Student: A lone arginine on a helix stands out among the strand and loop residues of this site, on a DUF3006 domain-containing protein from Bacillota. The binder is a nanobody, numbered straight along its chain rather than by an antibody scheme.

The target is: MKGIIDRFEGQFAIVELDDGEIVNVPKIRMPSDAEEGMVIDIDETITINYKETEIRKTENDSLAKELWED

The starting nanobody is: QVQLVETGGGLVQPGGSLRLSCTASGFTFSNYAMRWVRQAPGKGLEWLSGIEGRSGTTTYADSVKGRFTISRDNAKNTLYLQMNSLQPDDTAVYFCAANREIPVGSPLFTSGKDYWGQGTQVTVSS

Modelled complex:
């Protein structure tokens, strides 16, 4: 399954799953390079989905640019 | 309906001990991670300790490590906090809280849906 890292709080990453559920993920489970806004693949291990992270980042940048030009 | 009820609070002298209990109903207790959290007068919430439902793994805040012991009895749907060497700055309302475990690897995820008890007052007075 996939999720998006919303933020880190204490010993947990707060992650929104693709079904909309918010879950607390222990930080020890997170890849060392995990950051807010990254897309993660959740299986037996947690890995950063760099492709989906970049696609999401590009979409957000394009939307912000459109709003700014208006 | 989910219910958490704390008991065992009261007035105790500095250096004393208390054992808090939290009785749970309305869910399968062994599937829930349990926590103790306190709120001193005029302060924010302070997490103290947690215990996993399935594994029984315990964690502690540095402020209480060595003085407090969390435990659970899944057969009685009851969470405990043994508090030793109490000092006036331990004065607070003590809450138990629960989150459903999500068995995706180890350590487990938990649901972001929190259930809370109403709290029990602990007063440490010199």
């Amino acid at each position: 399954m996939k999720g998006i890292i919303d933020r880190f709080e204490g010993q947990f990453a707060i992650v929104e799953l693709d079904d909309g559920e918010i879950v607390n993920v222990p930080k020890i489970r997170m890849p060392s390079d995990a950051e807010e806004g990254m897309v993660i693949d959740i299986d037996e291990t947690i890995t950063i989905n760099y492709k989906e992270t970049e696609i999401r980042k590009t979409e957000n940048d394009s939307l912000a640019k459109e709003l700014w030009e208006d | 309906q989910v219910q958490l009820v704390e008991t065992g609070g009261g007035l105790v002298q500095p250096g004393g001990s208390l054992r808090l209990s939290c009785t749970a109903s309305g869910f399968t207790f062994s599937n829930y991670a349990m926590r103790w959290v306190r709120q001193a007068p005029g302060k924010g919430l302070e997490w103290l300790s947690g215990i996993e439902g399935r594994s029984g793994t315990t964690t502690y805040a540095d402020s209480v490590k060595g003085r407090f012991t969390i435990s659970r009895d899944n057969a009685k749907n009851t969470l405990y906090l043994q508090m030793n060497s109490l000092q006036p700055d331990d004065t607070a309302v003590y809450f138990c809280a629960a989150n459903r475990e999500i068995p995706v690897g180890s350590p487990l995820f938990t649901s972001g849906k929190d259930y809370w008890g109403q709290g029990t007052q602990v007063t440490v007075s010199s």

How should I read the comparisons?

Tutor: All structures and binding outcomes here are computational predictions, not measured results. Each variant carries one or more swaps in the binder and is compared with the incumbent, the best design so far.

Student: What does Thr110His, in the binder's CDR3 loop, do?

Tutor: It is expected to reduce affinity. A small hydroxyl-bearing side chain becomes a bulkier ring, but neither the start nor this variant can be placed reliably on the target, so no contact explains the result.

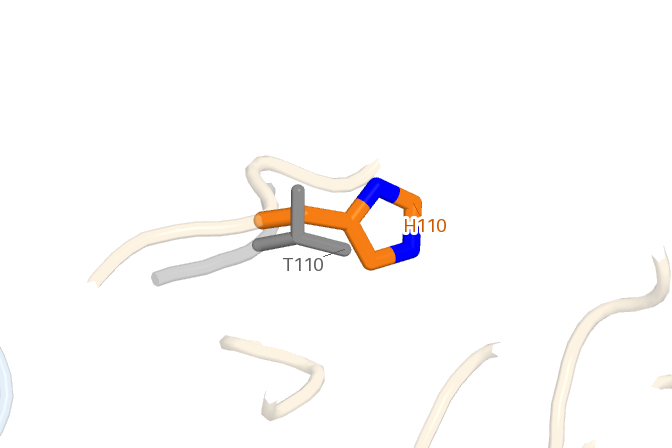
Thr110His, with the old side chain in gray overlaid on the new in orange; target residues, blue in close-ups, are too distant to appear here. Dashes in these pictures mark polar contacts in a single prediction; a bond that most other predictions lack is treated as absent in the text.

Student: What about Ser106Glu, Pro107Glu and Ser111Asn together?

Tutor: That combination is also expected to reduce affinity. It adds two negative charges to CDR3 and removes a rigid proline. The binding geometry stays uncertain, and no single swap can be blamed.

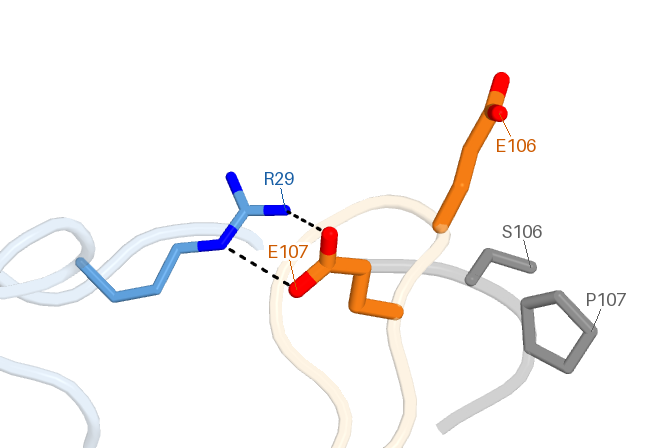
Pro107Glu and Ser106Glu near target Arg29, with the old binder overlaid on the new pose.

Student: And Gly112Ala alone?

Tutor: Reduced affinity is the prediction. Alanine adds a methyl group and limits backbone freedom, but without a dependable complex I cannot say what that methyl meets.

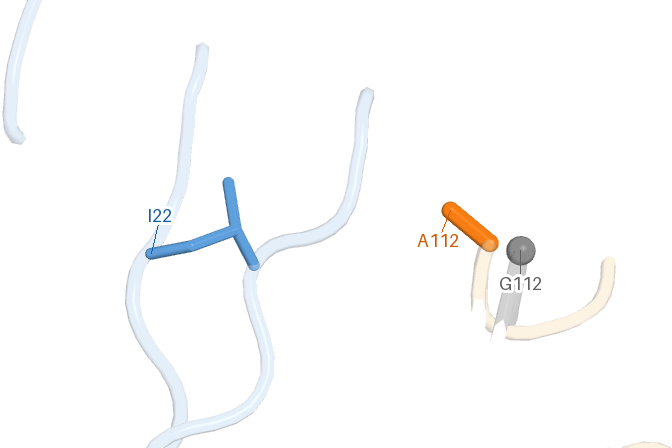
Gly112Ala beside target Ile22, with the old binder overlaid on the new pose.

Student: How does Arg100Tyr fare?

Tutor: It is expected to lower affinity. A positive charge early in CDR3 gives way to a neutral aromatic ring, and neither side chain has a well-defined partner in these models.

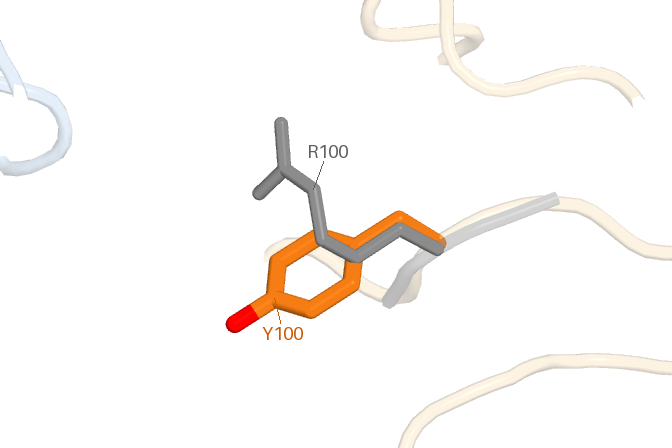
Arg100Tyr in an overlay, with no target residue near enough to draw.

Student: Suppose the swap is Val104Lys.

Tutor: Affinity is expected to fall. A compact hydrophobic side chain becomes long and charged, which could be costly if it is buried, though the placement is too doubtful to tell.

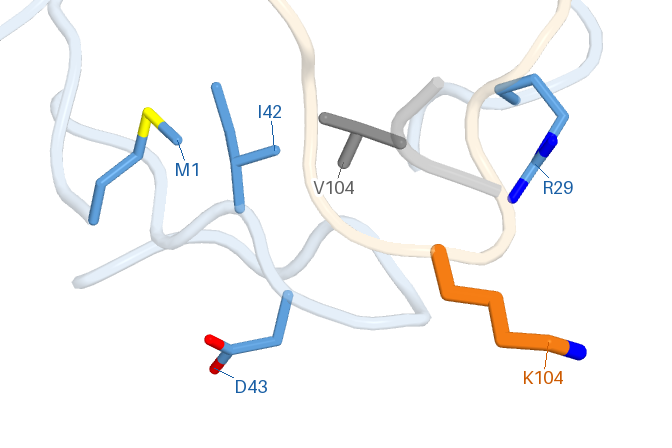
Val104Lys with target Met1, Arg29, Ile42 and Asp43.

Student: What comes of Asn99Asp?

Tutor: The prediction points to reduced affinity. The shape near the base of CDR3 hardly changes while an amide becomes an acid, so charge may matter, but no trustworthy contacts support that guess.

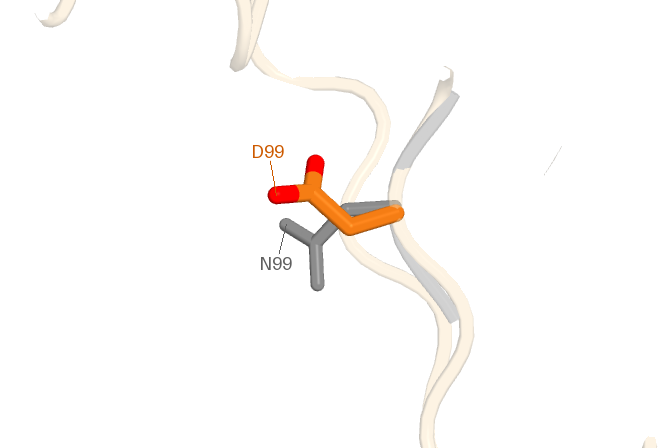
Asn99Asp in an overlay, with no target residue within drawing distance.

Student: And Gly105Gln?

Tutor: This swap is expected to reduce affinity too. It puts a long polar side chain on a flexible position in the middle of the loop, and how the binder docks remains unresolved.

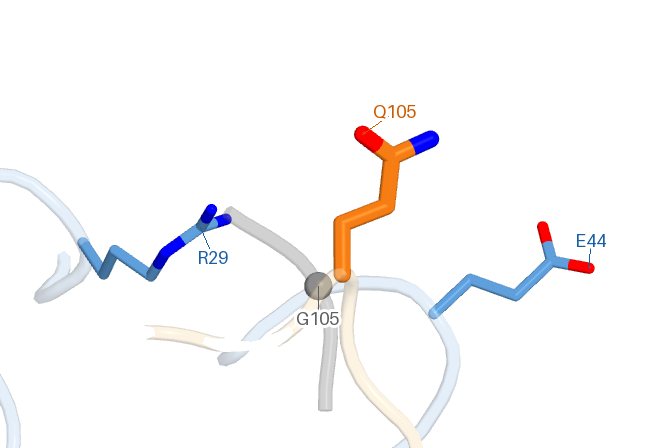
Gly105Gln with target Arg29 and Glu44.

Student: What happens with Pro107Ser?

Tutor: Predicted affinity drops. Serine frees the backbone and offers less nonpolar surface than proline, although the structures are too uncertain to connect either change to the loss.

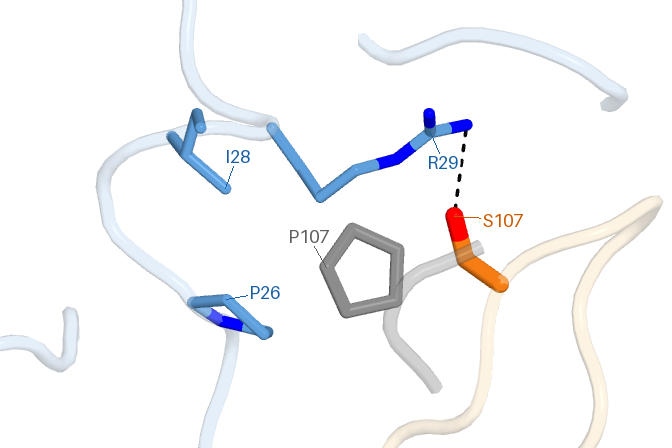
Pro107Ser with target Pro26, Ile28 and Arg29.

Student: How about Ser106Tyr, Thr110Glu and Ser111Lys?

Tutor: Together they are expected to reduce affinity. Three small hydroxyl side chains become an aromatic ring, an acid and a base. No credible binding mode emerges, and their effects cannot be separated.

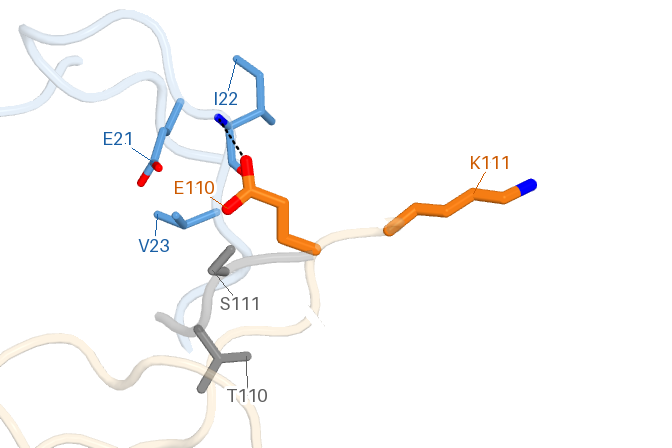
Thr110Glu and Ser111Lys in an overlay, with target Glu21, Ile22 and Val23.

Student: What does Gly105Asp give?

Tutor: An expected reduction in affinity. Since glutamine also loses here, the loop may need glycine's flexibility or small size, an inference with no contacts behind it. The start remains the incumbent.

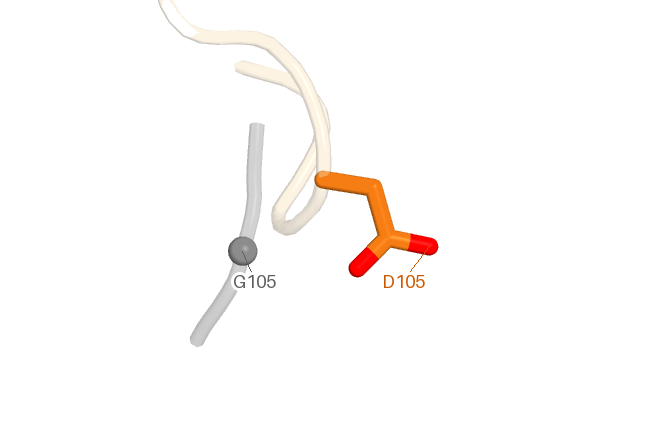
Gly105Asp in an overlay, with no target residue close enough to show.

Student: And Phe109Met?

Tutor: It is expected to enhance affinity greatly, and this variant becomes the incumbent. Where the start has no reliable placement, binder Met109 now rests against target Met1, Val25 and Ile42. These form a hydrophobic patch, and methionine's flexible nonpolar chain may fit it more easily than a rigid ring does in this version of the loop.

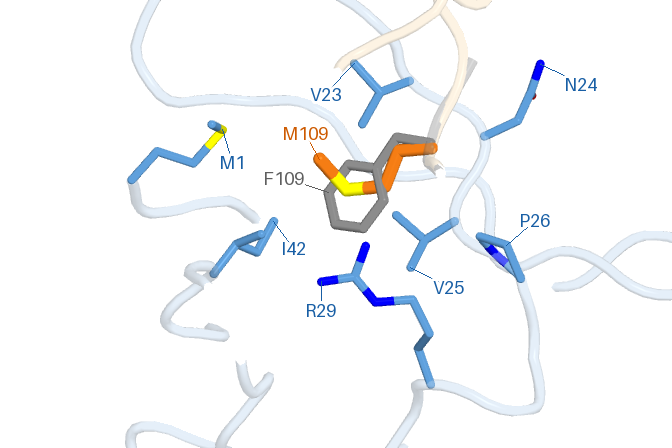
Phe109Met among target residues including Met1, Val23, Val25 and Ile42.

Student: With Met109 carried forward, what do Ser106Leu, Met109Glu and Thr110Lys do?

Tutor: They are expected to reduce affinity sharply. In the incumbent, binder Ser106 only grazes target Arg29, Met109 covers the hydrophobic patch, and Thr110 hydrogen-bonds with target Asn24, including backbone to backbone. The variant has no dependable placement. A charged glutamate on that nonpolar patch is a plausible cause, but the other swaps may contribute.

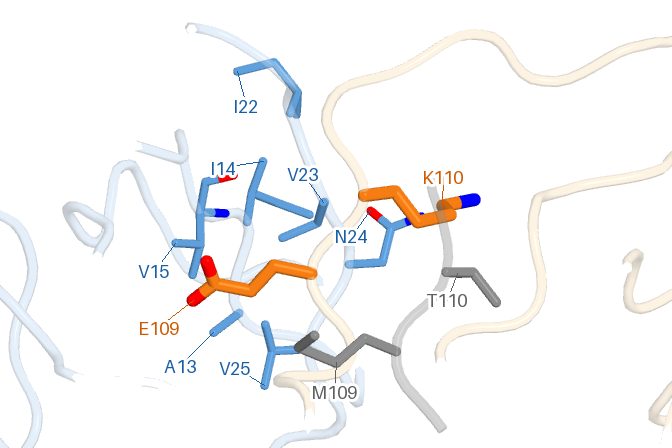
Met109Glu and Thr110Lys laid onto the earlier pose, with target residues including Ile22, Val23, Asn24 and Val25.

Student: What about Pro107Phe, Met109Phe and Gly112Ala?

Tutor: This set is expected to enhance affinity, and all three swaps pass into the new incumbent. Binder Pro107 lies against target Pro26, Ile28 and Arg29, with a backbone hydrogen bond to that arginine. Phe107 instead contacts target Arg29, Ile42, Glu44, Thr45 and Ile46. The restored binder Phe109 keeps target Val25 and Ile42, trading Met1 for Val23 and Pro26. Binder Ala112 retains glycine's backbone hydrogen bond with target Ile22 and adds packing against it.

The binder also shifts. Its Ile102 gains contact with target Glu21, and its Val104 with target Leu17 and Ile42. Val104 gives up a backbone hydrogen bond to target Arg29 and contact with Asp43, while binder Gly105 loses its backbone bond to target Glu44.

Context seems to matter, since in the starting loop Phe109 trails methionine and Gly112Ala alone loses. The ring at 107 may favor an arrangement that suits both, but this variant does not isolate it.

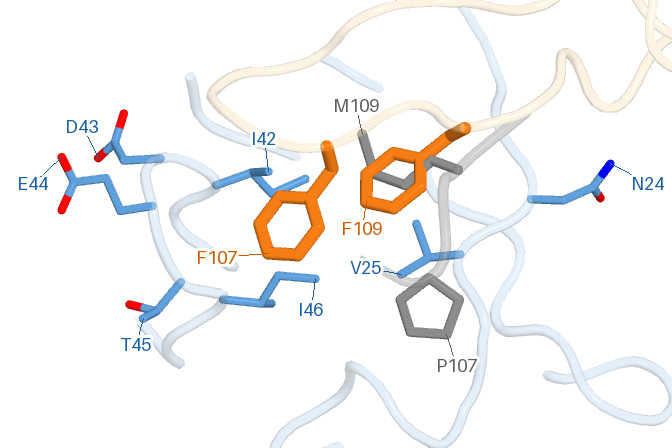
Met109Phe and Pro107Phe with target residues including Val25, Ile42, Thr45 and Ile46.

Student: From there, how do Ile102Arg, Gly105Phe and Phe107His fare?

Tutor: A large reduction in affinity is expected. In the incumbent, binder Ile102 leans on target Glu21 and Val23, Gly105 brushes target Ile42 and Asp43, and Phe107 sits between target Arg29 and Ile46. The variant no longer docks convincingly. Making two packing residues more polar could explain that, as could crowding the loop at 105.

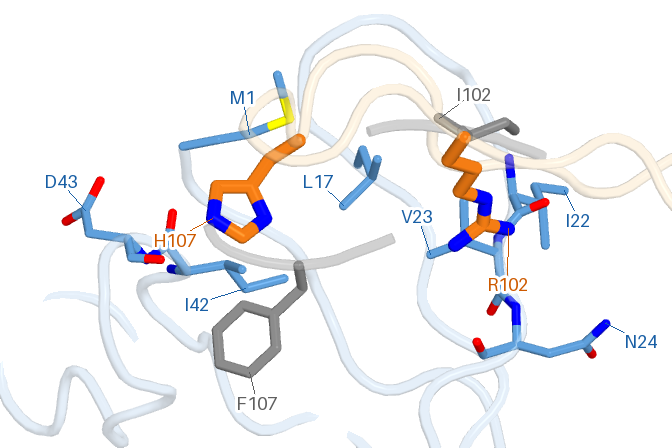
Phe107His and Ile102Arg laid onto the earlier pose, with target residues including Leu17, Val23, Ile42 and Asp43.

Student: And Gly105Arg, Phe109Val and Ser111Gln?

Tutor: Affinity is expected to fall steeply. The incumbent's Phe109 spans target Val23, Val25, Pro26 and Ile42, and its Ser111 backbone bonds to target Asn24, whereas the variant's contacts cannot be assigned with confidence. Valine may be too short for that patch, though replacing the lightly touching Gly105 or enlarging Ser111 could also hurt.

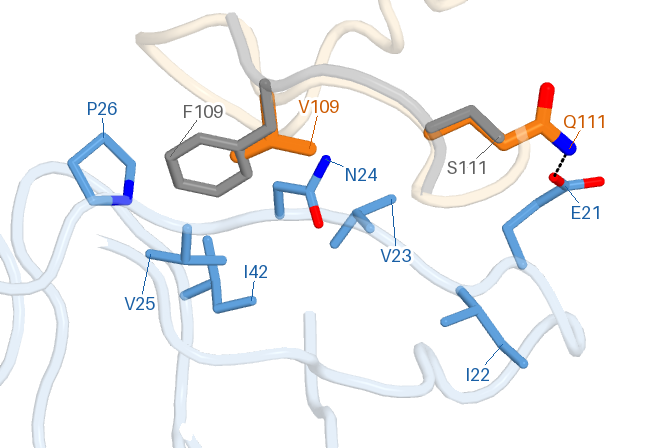
Phe109Val and Ser111Gln with target Glu21 through Pro26, and Ile42.

Student: What is the result of Asn99Gln, Phe107Leu and Phe109Val?

Tutor: They are expected to reduce affinity greatly. Binder Asn99 only skims target Asn24, while both rings pack broadly around target Ile42, and after the swaps the placement becomes unreliable. Leucine and valine are still hydrophobic, which suggests that size and shape count too, although the effect of Asn99Gln cannot be separated out.

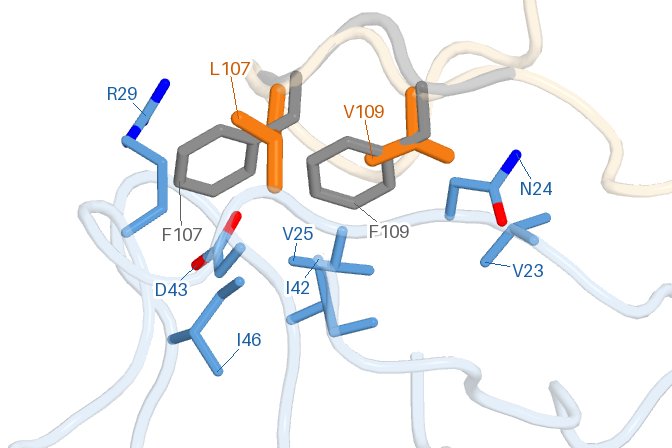
Phe107Leu and Phe109Val with target residues including Val23, Val25, Arg29, Ile42 and Ile46.

Student: What does Phe107Thr do by itself?

Tutor: It is expected to reduce affinity by a wide margin. Threonine makes only glancing contact with target Arg29, Asp43 and Glu44, and the ring's packing on Ile42, Thr45 and Ile46 disappears. Binder Val104 also loses target Leu17, and binder Ser106 loses its hydrogen bonds to target Asp43. This single swap ties the loss to position 107, where the large ring probably both covers the surface and steadies the neighboring loop.

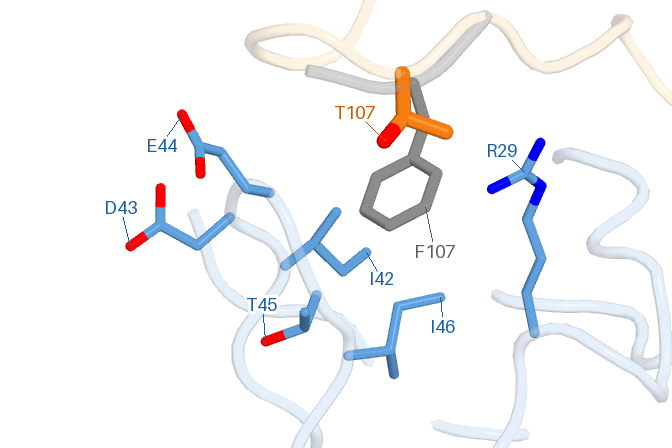
Phe107Thr with target Arg29 and Ile42 through Ile46.

Student: And Ala112Val?

Tutor: Affinity is expected to stay about the same, so the incumbent keeps alanine. Valine preserves the backbone bond and packing with target Ile22 and also reaches Ile14 and Val23, while binder Thr110 gains a backbone hydrogen bond to target Asn24. The added contacts bring no clear predicted benefit, and the structure does not reveal why.

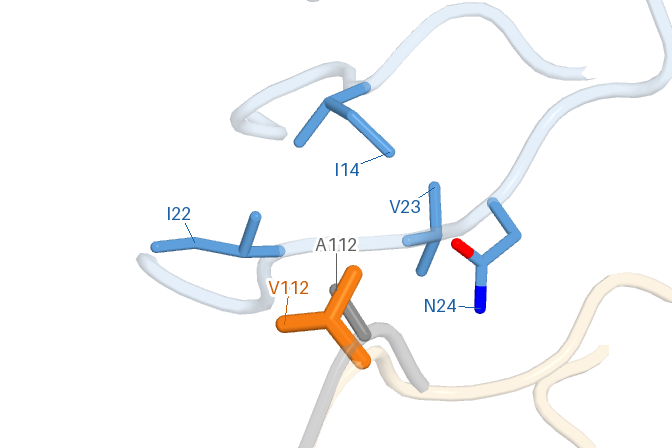
Ala112Val with target Ile14, Ile22, Val23 and Asn24.

Student: Which design comes out best overall?

Tutor: The one that differs from the start by Pro107Phe and Gly112Ala, with position 109 back at phenylalanine. Its predicted affinity is far better than the start's, and its modelled interface is moderately confident.

Its sequence is: QVQLVETGGGLVQPGGSLRLSCTASGFTFSNYAMRWVRQAPGKGLEWLSGIEGRSGTTTYADSVKGRFTISRDNAKNTLYLQMNSLQPDDTAVYFCAANREIPVGSFLFTSAKDYWGQGTQVTVSS

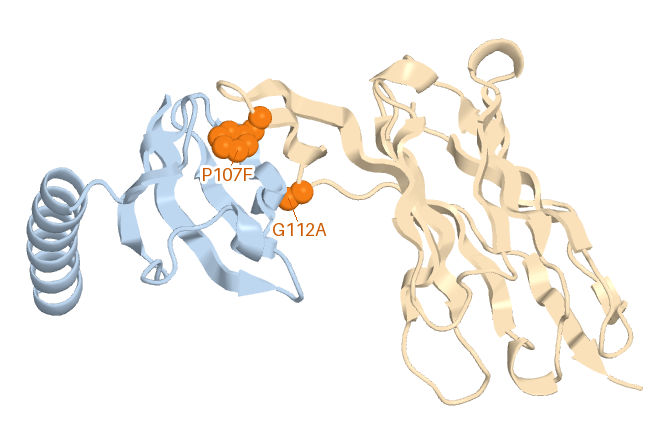
The whole final complex, with the target pale blue, the binder pale orange, and the Pro107Phe and Gly112Ala side chains as orange spheres.

Student: So what does this target want from a binder?

Tutor: The predictions favor a CDR3 that gathers hydrophobic side chains around target Ile42. The best-supported choice is a large aromatic ring at binder 107, reaching target Arg29 and Ile46. Binder 109 suits a sizeable nonpolar residue over target Val25, methionine in the starting loop or phenylalanine alongside Phe107 and Ala112. Binder Ile102 and Val104 extend the packing to target Val23, Met1 and Leu17.

Polar contacts flank this core. Binder Arg100 forms a salt bridge with target Glu21, and binder Ser106 bonds to the backbone of target Asp43 and Glu44. The binder's backbone at 110 through 112 bonds to target Asn24 and Ile22, with alanine or valine serving about equally at 112.

The predictions argue against a small polar residue at 107. More tentatively, because the evidence comes from combined swaps or uncertain structures, they disfavor shrinking 109, placing charges at 102, 104 or 109, and replacing Gly105.